The binder covers a mostly helical surface of a DUF4136 domain-containing protein from a Cyclobacteriaceae bacterium, where charged and polar side chains lie beside a hydrophobic patch of leucines and alanine.

Target: MNYKYPLADEKLRSLLMLCLATLLFSCMSQTPHYNYADGNANQYFVTAFSLQYVPVKPEESSTGMYSGGEPAEIQLTQKQFNDLRQLFEKAISATSSHITDRVKMSGQVTRTTTSDTVMIILQPNAPEQIALESALKGLLGK

Starting nanobody: QVQLVESGGGLVQVGGSLRLSCVVSGSDFDFAEVGWYRQAPGKRREMVADISFLGHTDYAGSVKGRFTISRDNAKKTSYLQMNNVKPEDTGVYYCRLNSYRPYWGQGTQVTVSS

The two are predicted to dock like this:
Amino acid sequence: MNYKYPLADEKLRSLLMLCLATLLFSCMSQTPHYNYADGNANQYFVTAFSLQYVPVKPEESSTGMYSGGEPAEIQLTQKQFNDLRQLFEKAISATSSHITDRVKMSGQVTRTTTSDTVMIILQPNAPEQIALESALKGLLGK
Amino acid sequence: QVQLVESGGGLVQVGGSLRLSCVVSGSDFDFAEVGWYRQAPGKRREMVADISFLGHTDYAGSVKGRFTISRDNAKKTSYLQMNNVKPEDTGVYYCRLNSYRPYWGQGTQVTVSS
Repeated sequence: MNYKYPLADEKLRSLLMLCLATLLFSCMSQTPHYNYADGNANQYFVTAFSLQYVPVKPEESSTGMYSGGEPAEIQLTQKQFNDLRQLFEKAISATSSHITDRVKMSGQVTRTTTSDTVMIILQPNAPEQIALESALKGLLGK
Repeated sequence: QVQLVESGGGLVQVGGSLRLSCVVSGSDFDFAEVGWYRQAPGKRREMVADISFLGHTDYAGSVKGRFTISRDNAKKTSYLQMNNVKPEDTGVYYCRLNSYRPYWGQGTQVTVSS
């Protein structure tokens, strides 16, 4: 039998490289994306890198007259994202503020990862809704 | 219009203390990151401390344990408490307000003398 090549070392390196790659990929893919829809269905999209405002246009409104204003987008710093994430997660965990159906002035929060999507509806004027809307608008300079 | 006015700079002896203030006029303070930066002659401007809009702080390693950043949203003011100052703390200190865009103050000079 010839010299055994140290297969364990090569397999270990391959496993370590695979583990590192999957850890890096998992960290990136496990960073949640958030969406907030306000009472008029204007939408805010939040990623680790950006905050985007997508307003309702008149042709999309029920009356044909409503406009949510101008679209906007900013880049987020890591600290800005972490603060927004904290506000979104407080809203998701605040079950006493959740309602089952959208009503006038309610807000809808969606959290998306690669593995699941969570959706909740905040009752109008919940502290969590006020905080989240104020931060989203303030960051966009609205 | 957003304006930042720094104050509290001056001459301080090694081992002494100073408190810098950054008063913000305008509507952005409550949701902004606030940062304190410094620039020594011939060097790049460097971060000293920052505080998120929810109050989470971070510090440069050279000042950790000696400097404390804080904010008072009711007064639209950030403070930098500088304790046990060293000669290398000498420089112009700038307040930065970051929200949908960055804003900078004019700077306040800190000079540490032996």

Numbering runs sequentially along each chain, following no antibody scheme. Each mutant is made from, and compared with, the incumbent, meaning the best design so far. All structures and binding effects here are computed, and only experiments could confirm them.

## Mutant 1: L54F

Binder L54, in CDR2, rests against target D83, Q86 and L87, and its backbone hydrogen-bonds to D83. What does L54F do?

Computed binding goes down, and the starting design stays. No reliable pose emerges, but the aromatic ring may fit this spot less well than leucine.

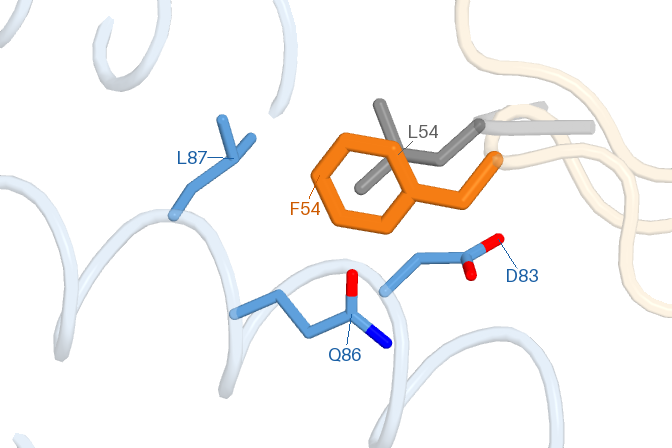
L54F beside target D83, Q86 and L87, with the old side chain gray, the new one orange and target residues blue. Here and below, any dashes link polar atoms that lie close in one sampled model; the description keeps to bonds found in a majority of the models.

## Mutant 2: F53L and D58E

In CDR2, F53 contacts target D83, L87 and A135, while binder D58 grazes target K79. How does F53L with D58E fare?

The pair is predicted to diminish binding, and its placement is uncertain. Leucine may underfill the hydrophobic patch, though either replacement could be responsible.

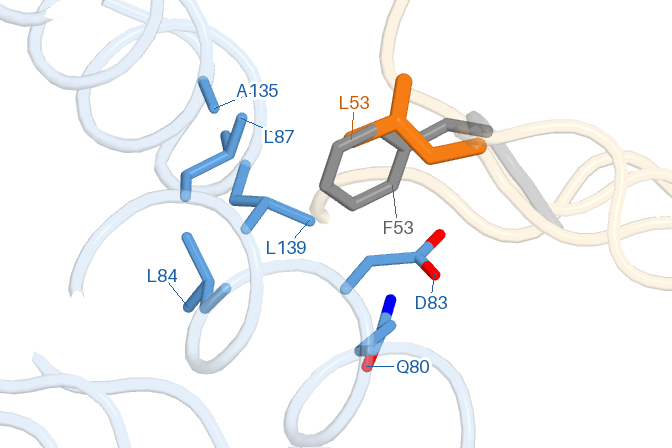
F53L, overlaid on the incumbent's pose, near target D83, L87 and A135.

## Mutant 3: H56K and S99L

H56 in CDR2 hydrogen-bonds to target D83, and S99 in CDR3 bonds through its backbone to target Q80. What follows from H56K plus S99L?

Together they are predicted to be neutral, and neither is kept. K56 forms a salt bridge with target D83 and a hydrogen bond with Q86. Binder L99 retains the backbone bond and reaches target L139. These added contacts do not explain the unchanged result.

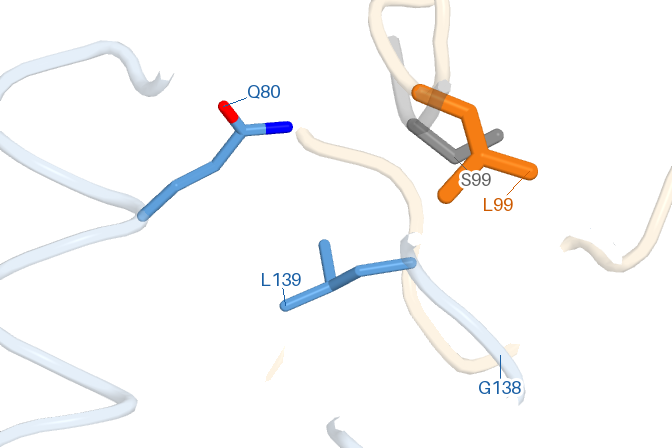
S99L with target Q80, G138 and L139.

## Mutant 4: F31Y and F53L

F31 in CDR1 lies against target S134, A135 and G138, and F53 also meets target A135. What if F31Y accompanies F53L?

This mutant comes out behind in the prediction, without a dependable pose. F53L is now common to two setbacks, which casts suspicion on it without isolating it.

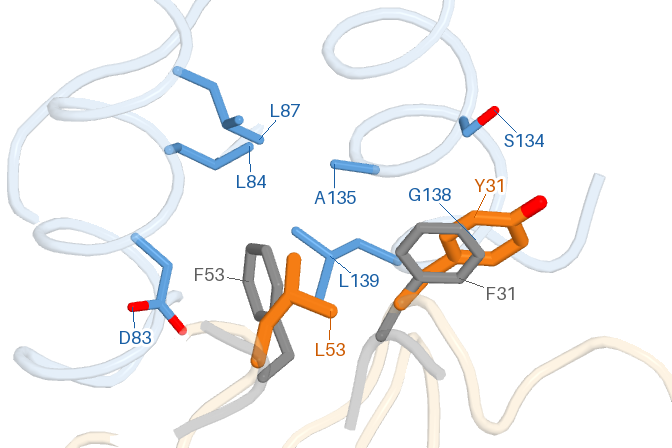
F31Y and F53L among target L87, S134, A135 and G138.

## Mutant 5: F53Y and D58E

F53Y adds a hydroxyl to the ring facing target L87 and A135, and D58E lengthens the acid near target K79. Does the prediction shift?

Yes, the combination is predicted to be deleterious. Its contacts are unresolved. Burying a hydroxyl could be costly, but D58E is also a repeat suspect.

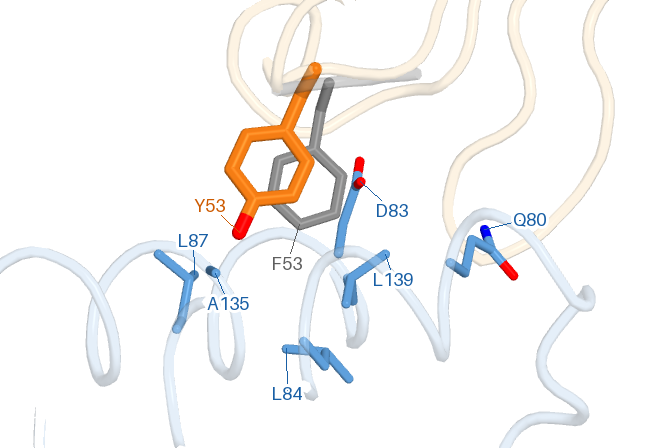
F53Y, placed on the incumbent's pose, beside target L87, A135 and L139.

## Mutant 6: D28N and N98Y

D28 in CDR1 has no lasting target contact, and N98 in CDR3 only brushes target T77 and Q80. What comes of D28N with N98Y?

Computed binding goes up, and this mutant becomes the incumbent. Y98 settles against target T77 and Q80, while N28 just reaches target G138. The ring's broader surface plausibly helps, although removing a charge may also contribute.

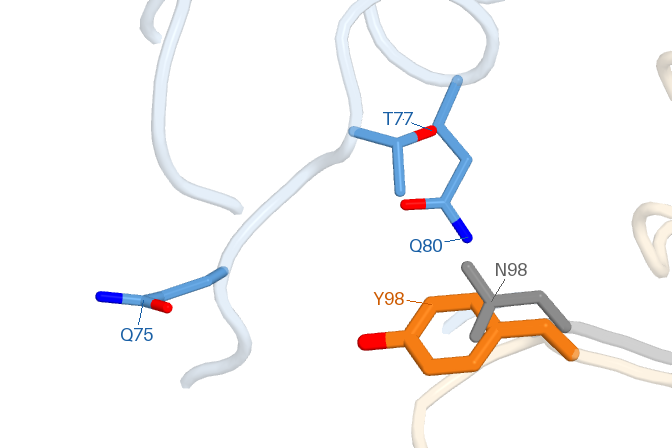
N98Y with target Q75, T77 and Q80.

## Mutant 7: F53K and D58W

Binder F53 now touches target L139 as well as D83, L87 and A135, and binder D58 still skims target K79. How do F53K and D58W perform?

They are predicted to diminish binding sharply, and no trustworthy pose results. A charge among hydrophobic residues is a likely cost, and tryptophan's bulk may be another.

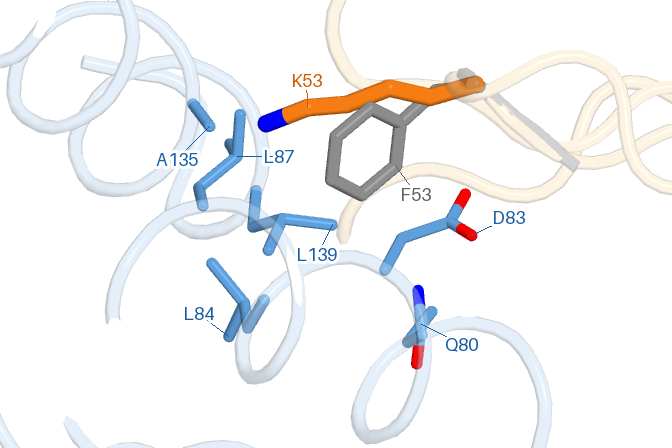
F53K, superimposed on the incumbent's pose, near target D83, L87 and L139.

## Mutant 8: N28D and E33R

In CDR1, N28 grazes target G138, while E33 hydrogen-bonds to target T77 and leans on K79. What happens with N28D and E33R?

The mutant comes out far behind in the prediction and cannot be placed reliably. Arginine may repel target K79, though the reversion at 28 could share the blame.

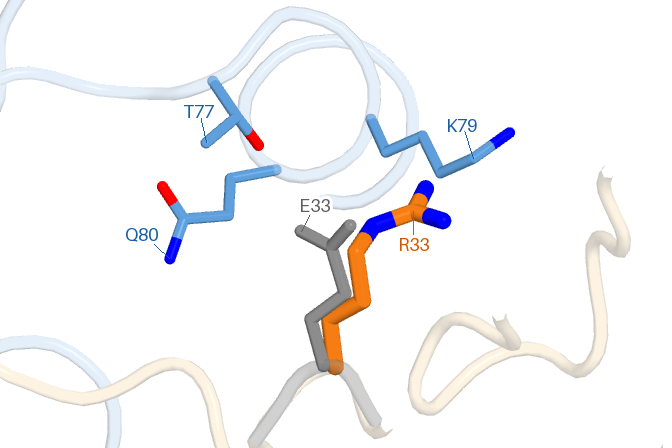
E33R, laid over the incumbent's pose, with target T77, K79 and Q80.

## Mutant 9: F31A and Y98R

Binder F31 covers target S134, A135 and G138, and binder Y98 covers target T77 and Q80. Where do F31A and Y98R lead?

Computed binding goes down steeply, leaving the pose in doubt. Losing two aromatic rings probably removes useful packing, but their shares cannot be separated.

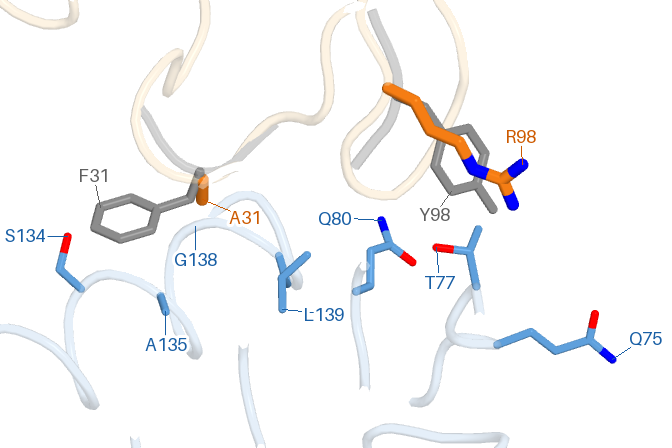
F31A and Y98R with target T77, Q80, S134, A135 and G138.

## Mutant 10: E33D

E33D keeps the charge facing target T77 and K79 but shortens the side chain by one carbon. Does that matter?

It is predicted to be strongly deleterious. With no convincing pose to inspect, a reasonable inference is that the acid needs glutamate's reach.

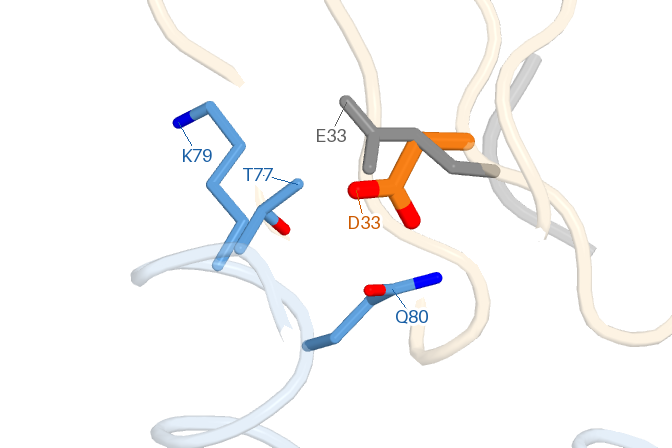
E33D beside target T77, K79 and Q80.

## Mutant 11: D58Q and Y100R

Binder D58 sits at the fringe of target K79, and Y100 in CDR3 lies against target I74, L140 and G141. What is the effect of D58Q with Y100R?

The pair is predicted to boost binding, and both replacements carry forward. R100 hydrogen-bonds to the backbone of target L140. Q58 still only brushes target K79, against which binder S52 stops packing. The new bond may outweigh the lost packing, but neither replacement is tested alone.

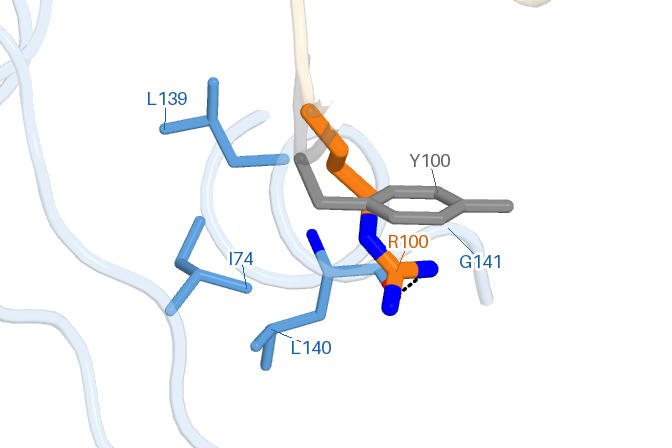
Y100R near target I74, L139, L140 and G141.

## Mutant 12: L54V

How does L54V, a smaller hydrophobic residue, compare where leucine meets target D83, Q86 and L87?

It comes out far behind in the prediction, with no settled pose. Valine branches closer to the backbone and may fall short of the target helix.

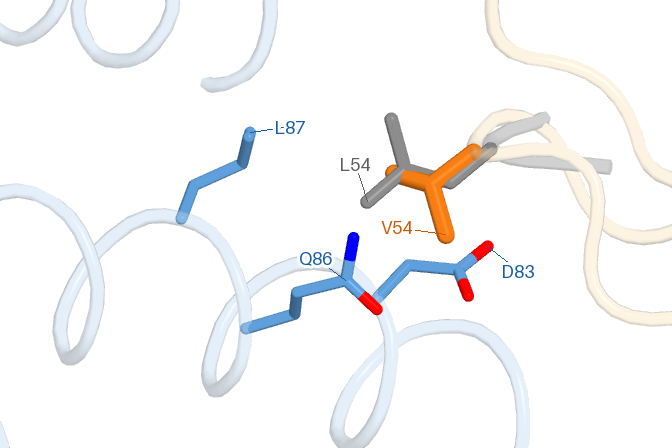
L54V with target D83, Q86 and L87.

## Mutant 13: N28Q and L54R

N28Q extends the amide near target G138, and L54R puts a positive charge where leucine touches target D83 and L87. What results?

Computed binding falls a long way, and the arrangement is uncertain. Despite the nearby acid, arginine may be a poor substitute for leucine's compact shape. The part played by N28Q is unknown.

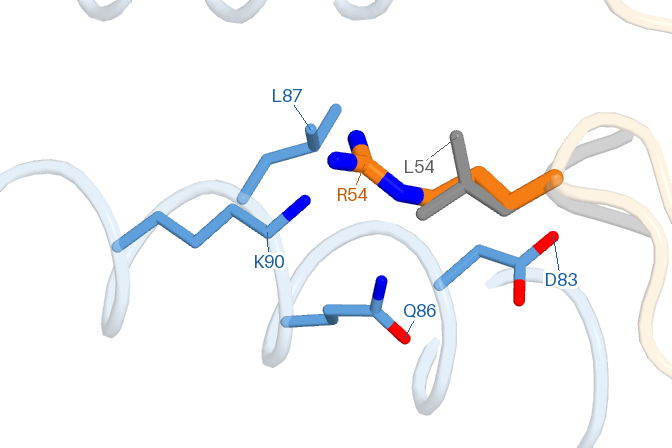
L54R, overlaid on the incumbent's pose, among target D83, Q86, L87 and K90.

## Mutant 14: Y98F and S99G

Binder Y98 currently rests on target T77, and the backbone of S99 bonds to target Q80. What do Y98F and S99G change?

They are predicted to diminish binding greatly. F98 still meets target T77, and Q58 gains a hydrogen bond to target K79, but G99 has no stable contact. Glycine may loosen CDR3, though the missing tyrosine hydroxyl could matter too.

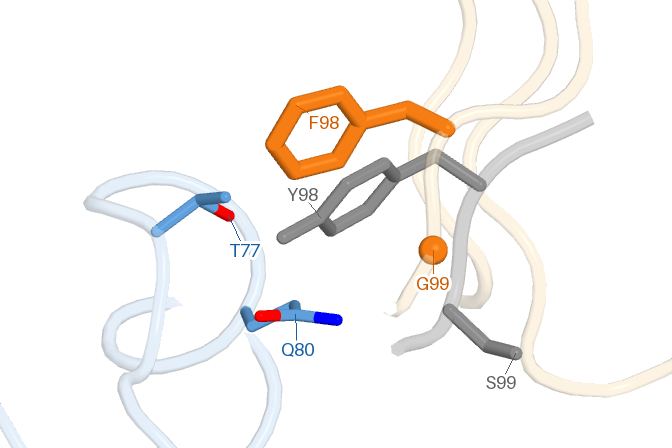
Y98F and S99G beside target T77 and Q80.

## Mutant 15: E33Q

In the incumbent, E33 forms a salt bridge with target K79. What about E33Q, similar in length but uncharged?

This replacement is predicted to be highly deleterious and yields no credible pose. Taken with E33D and E33R, it suggests that both negative charge and length count.

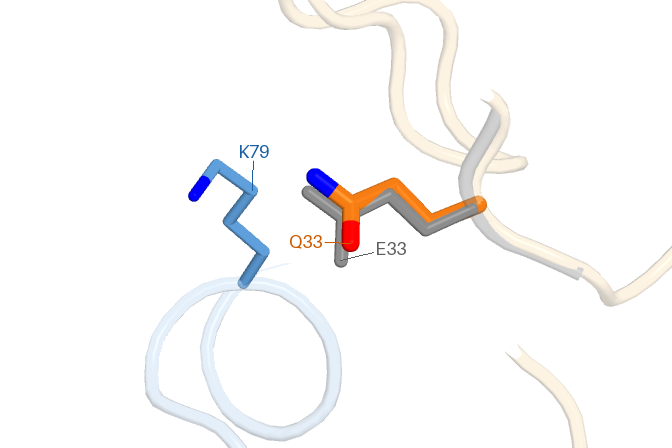
E33Q, set on the incumbent's pose, with target K79.

## Mutant 16: L54G

Binder L54 meets target D83, Q86 and L87, bonding to D83 through its backbone. What happens when L54G leaves only that backbone?

Computed binding drops heavily, with no clear pose. Lost packing and extra flexibility are plausible causes, consistent with a site that suits leucine's shape.

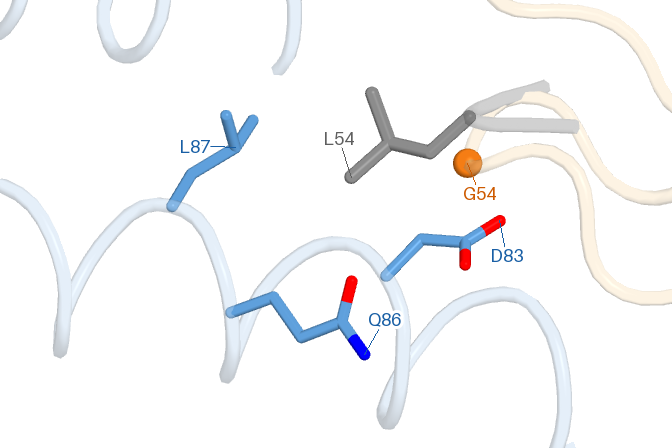
L54G near target D83, Q86 and L87.

## Mutant 17: S99I

Binder S99 engages target Q80 through a backbone hydrogen bond. How does the branched, nonpolar replacement S99I fare?

It is predicted to boost binding greatly and is kept. I99 preserves the bond and adds contact with target L139. Binder E33 gains packing against target T77 and Q80, and R100 moves its hydrogen bond from the backbone of target L140 to that of L139.

Hydrophobic burial probably helps. However, S99L reaches the same leucine without a net gain, so isoleucine's branching may steady the loop, or H56K may mask a benefit in that mutant.

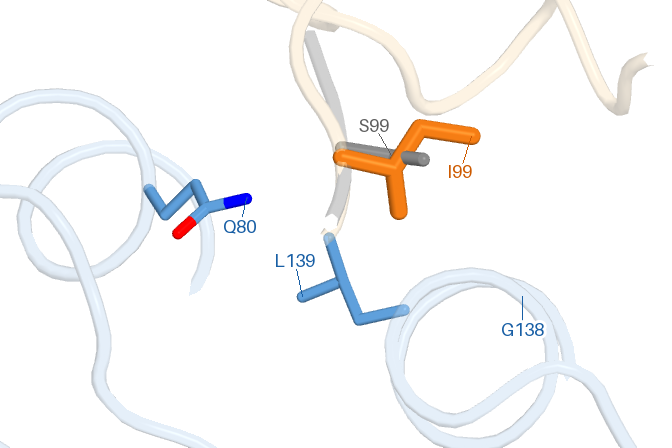
S99I with target Q80, G138 and L139.

## What the predictions favor

The best design overall carries D28N, D58Q, N98Y, S99I and Y100R. It comes out far ahead of the start in the prediction, with a confidently modelled interface.

Final nanobody: QVQLVESGGGLVQVGGSLRLSCVVSGSNFDFAEVGWYRQAPGKRREMVADISFLGHTQYAGSVKGRFTISRDNAKKTSYLQMNNVKPEDTGVYYCRLYIRRPYWGQGTQVTVSS

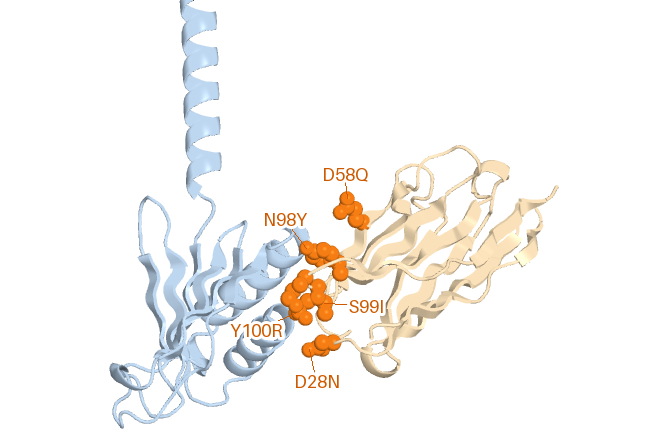
The whole final complex, target pale blue and binder pale orange, with side chains that differ from the start as orange spheres.

Around target K79, the predictions favor a binder with glutamate at 33, supported by its D50 salt bridge and Q58 hydrogen bond. Target D83 takes hydrogen bonds from binder S52 and the backbones of F53 and L54, while target Q86 pairs with binder H56.

For packing, they favor phenylalanine at binder positions 31 and 53, although both are varied only alongside other replacements, and leucine at 54. In CDR3, isoleucine at 99 against target L139 is the one isolated gain. Tyrosine at 98 and a backbone-bonding arginine at 100 each belong to a beneficial pair.

The changes to avoid are shortening or neutralizing binder E33 and reshaping L54, and probably also adding charge at 53, putting glycine at 99, or removing the rings at 31 and 98 together.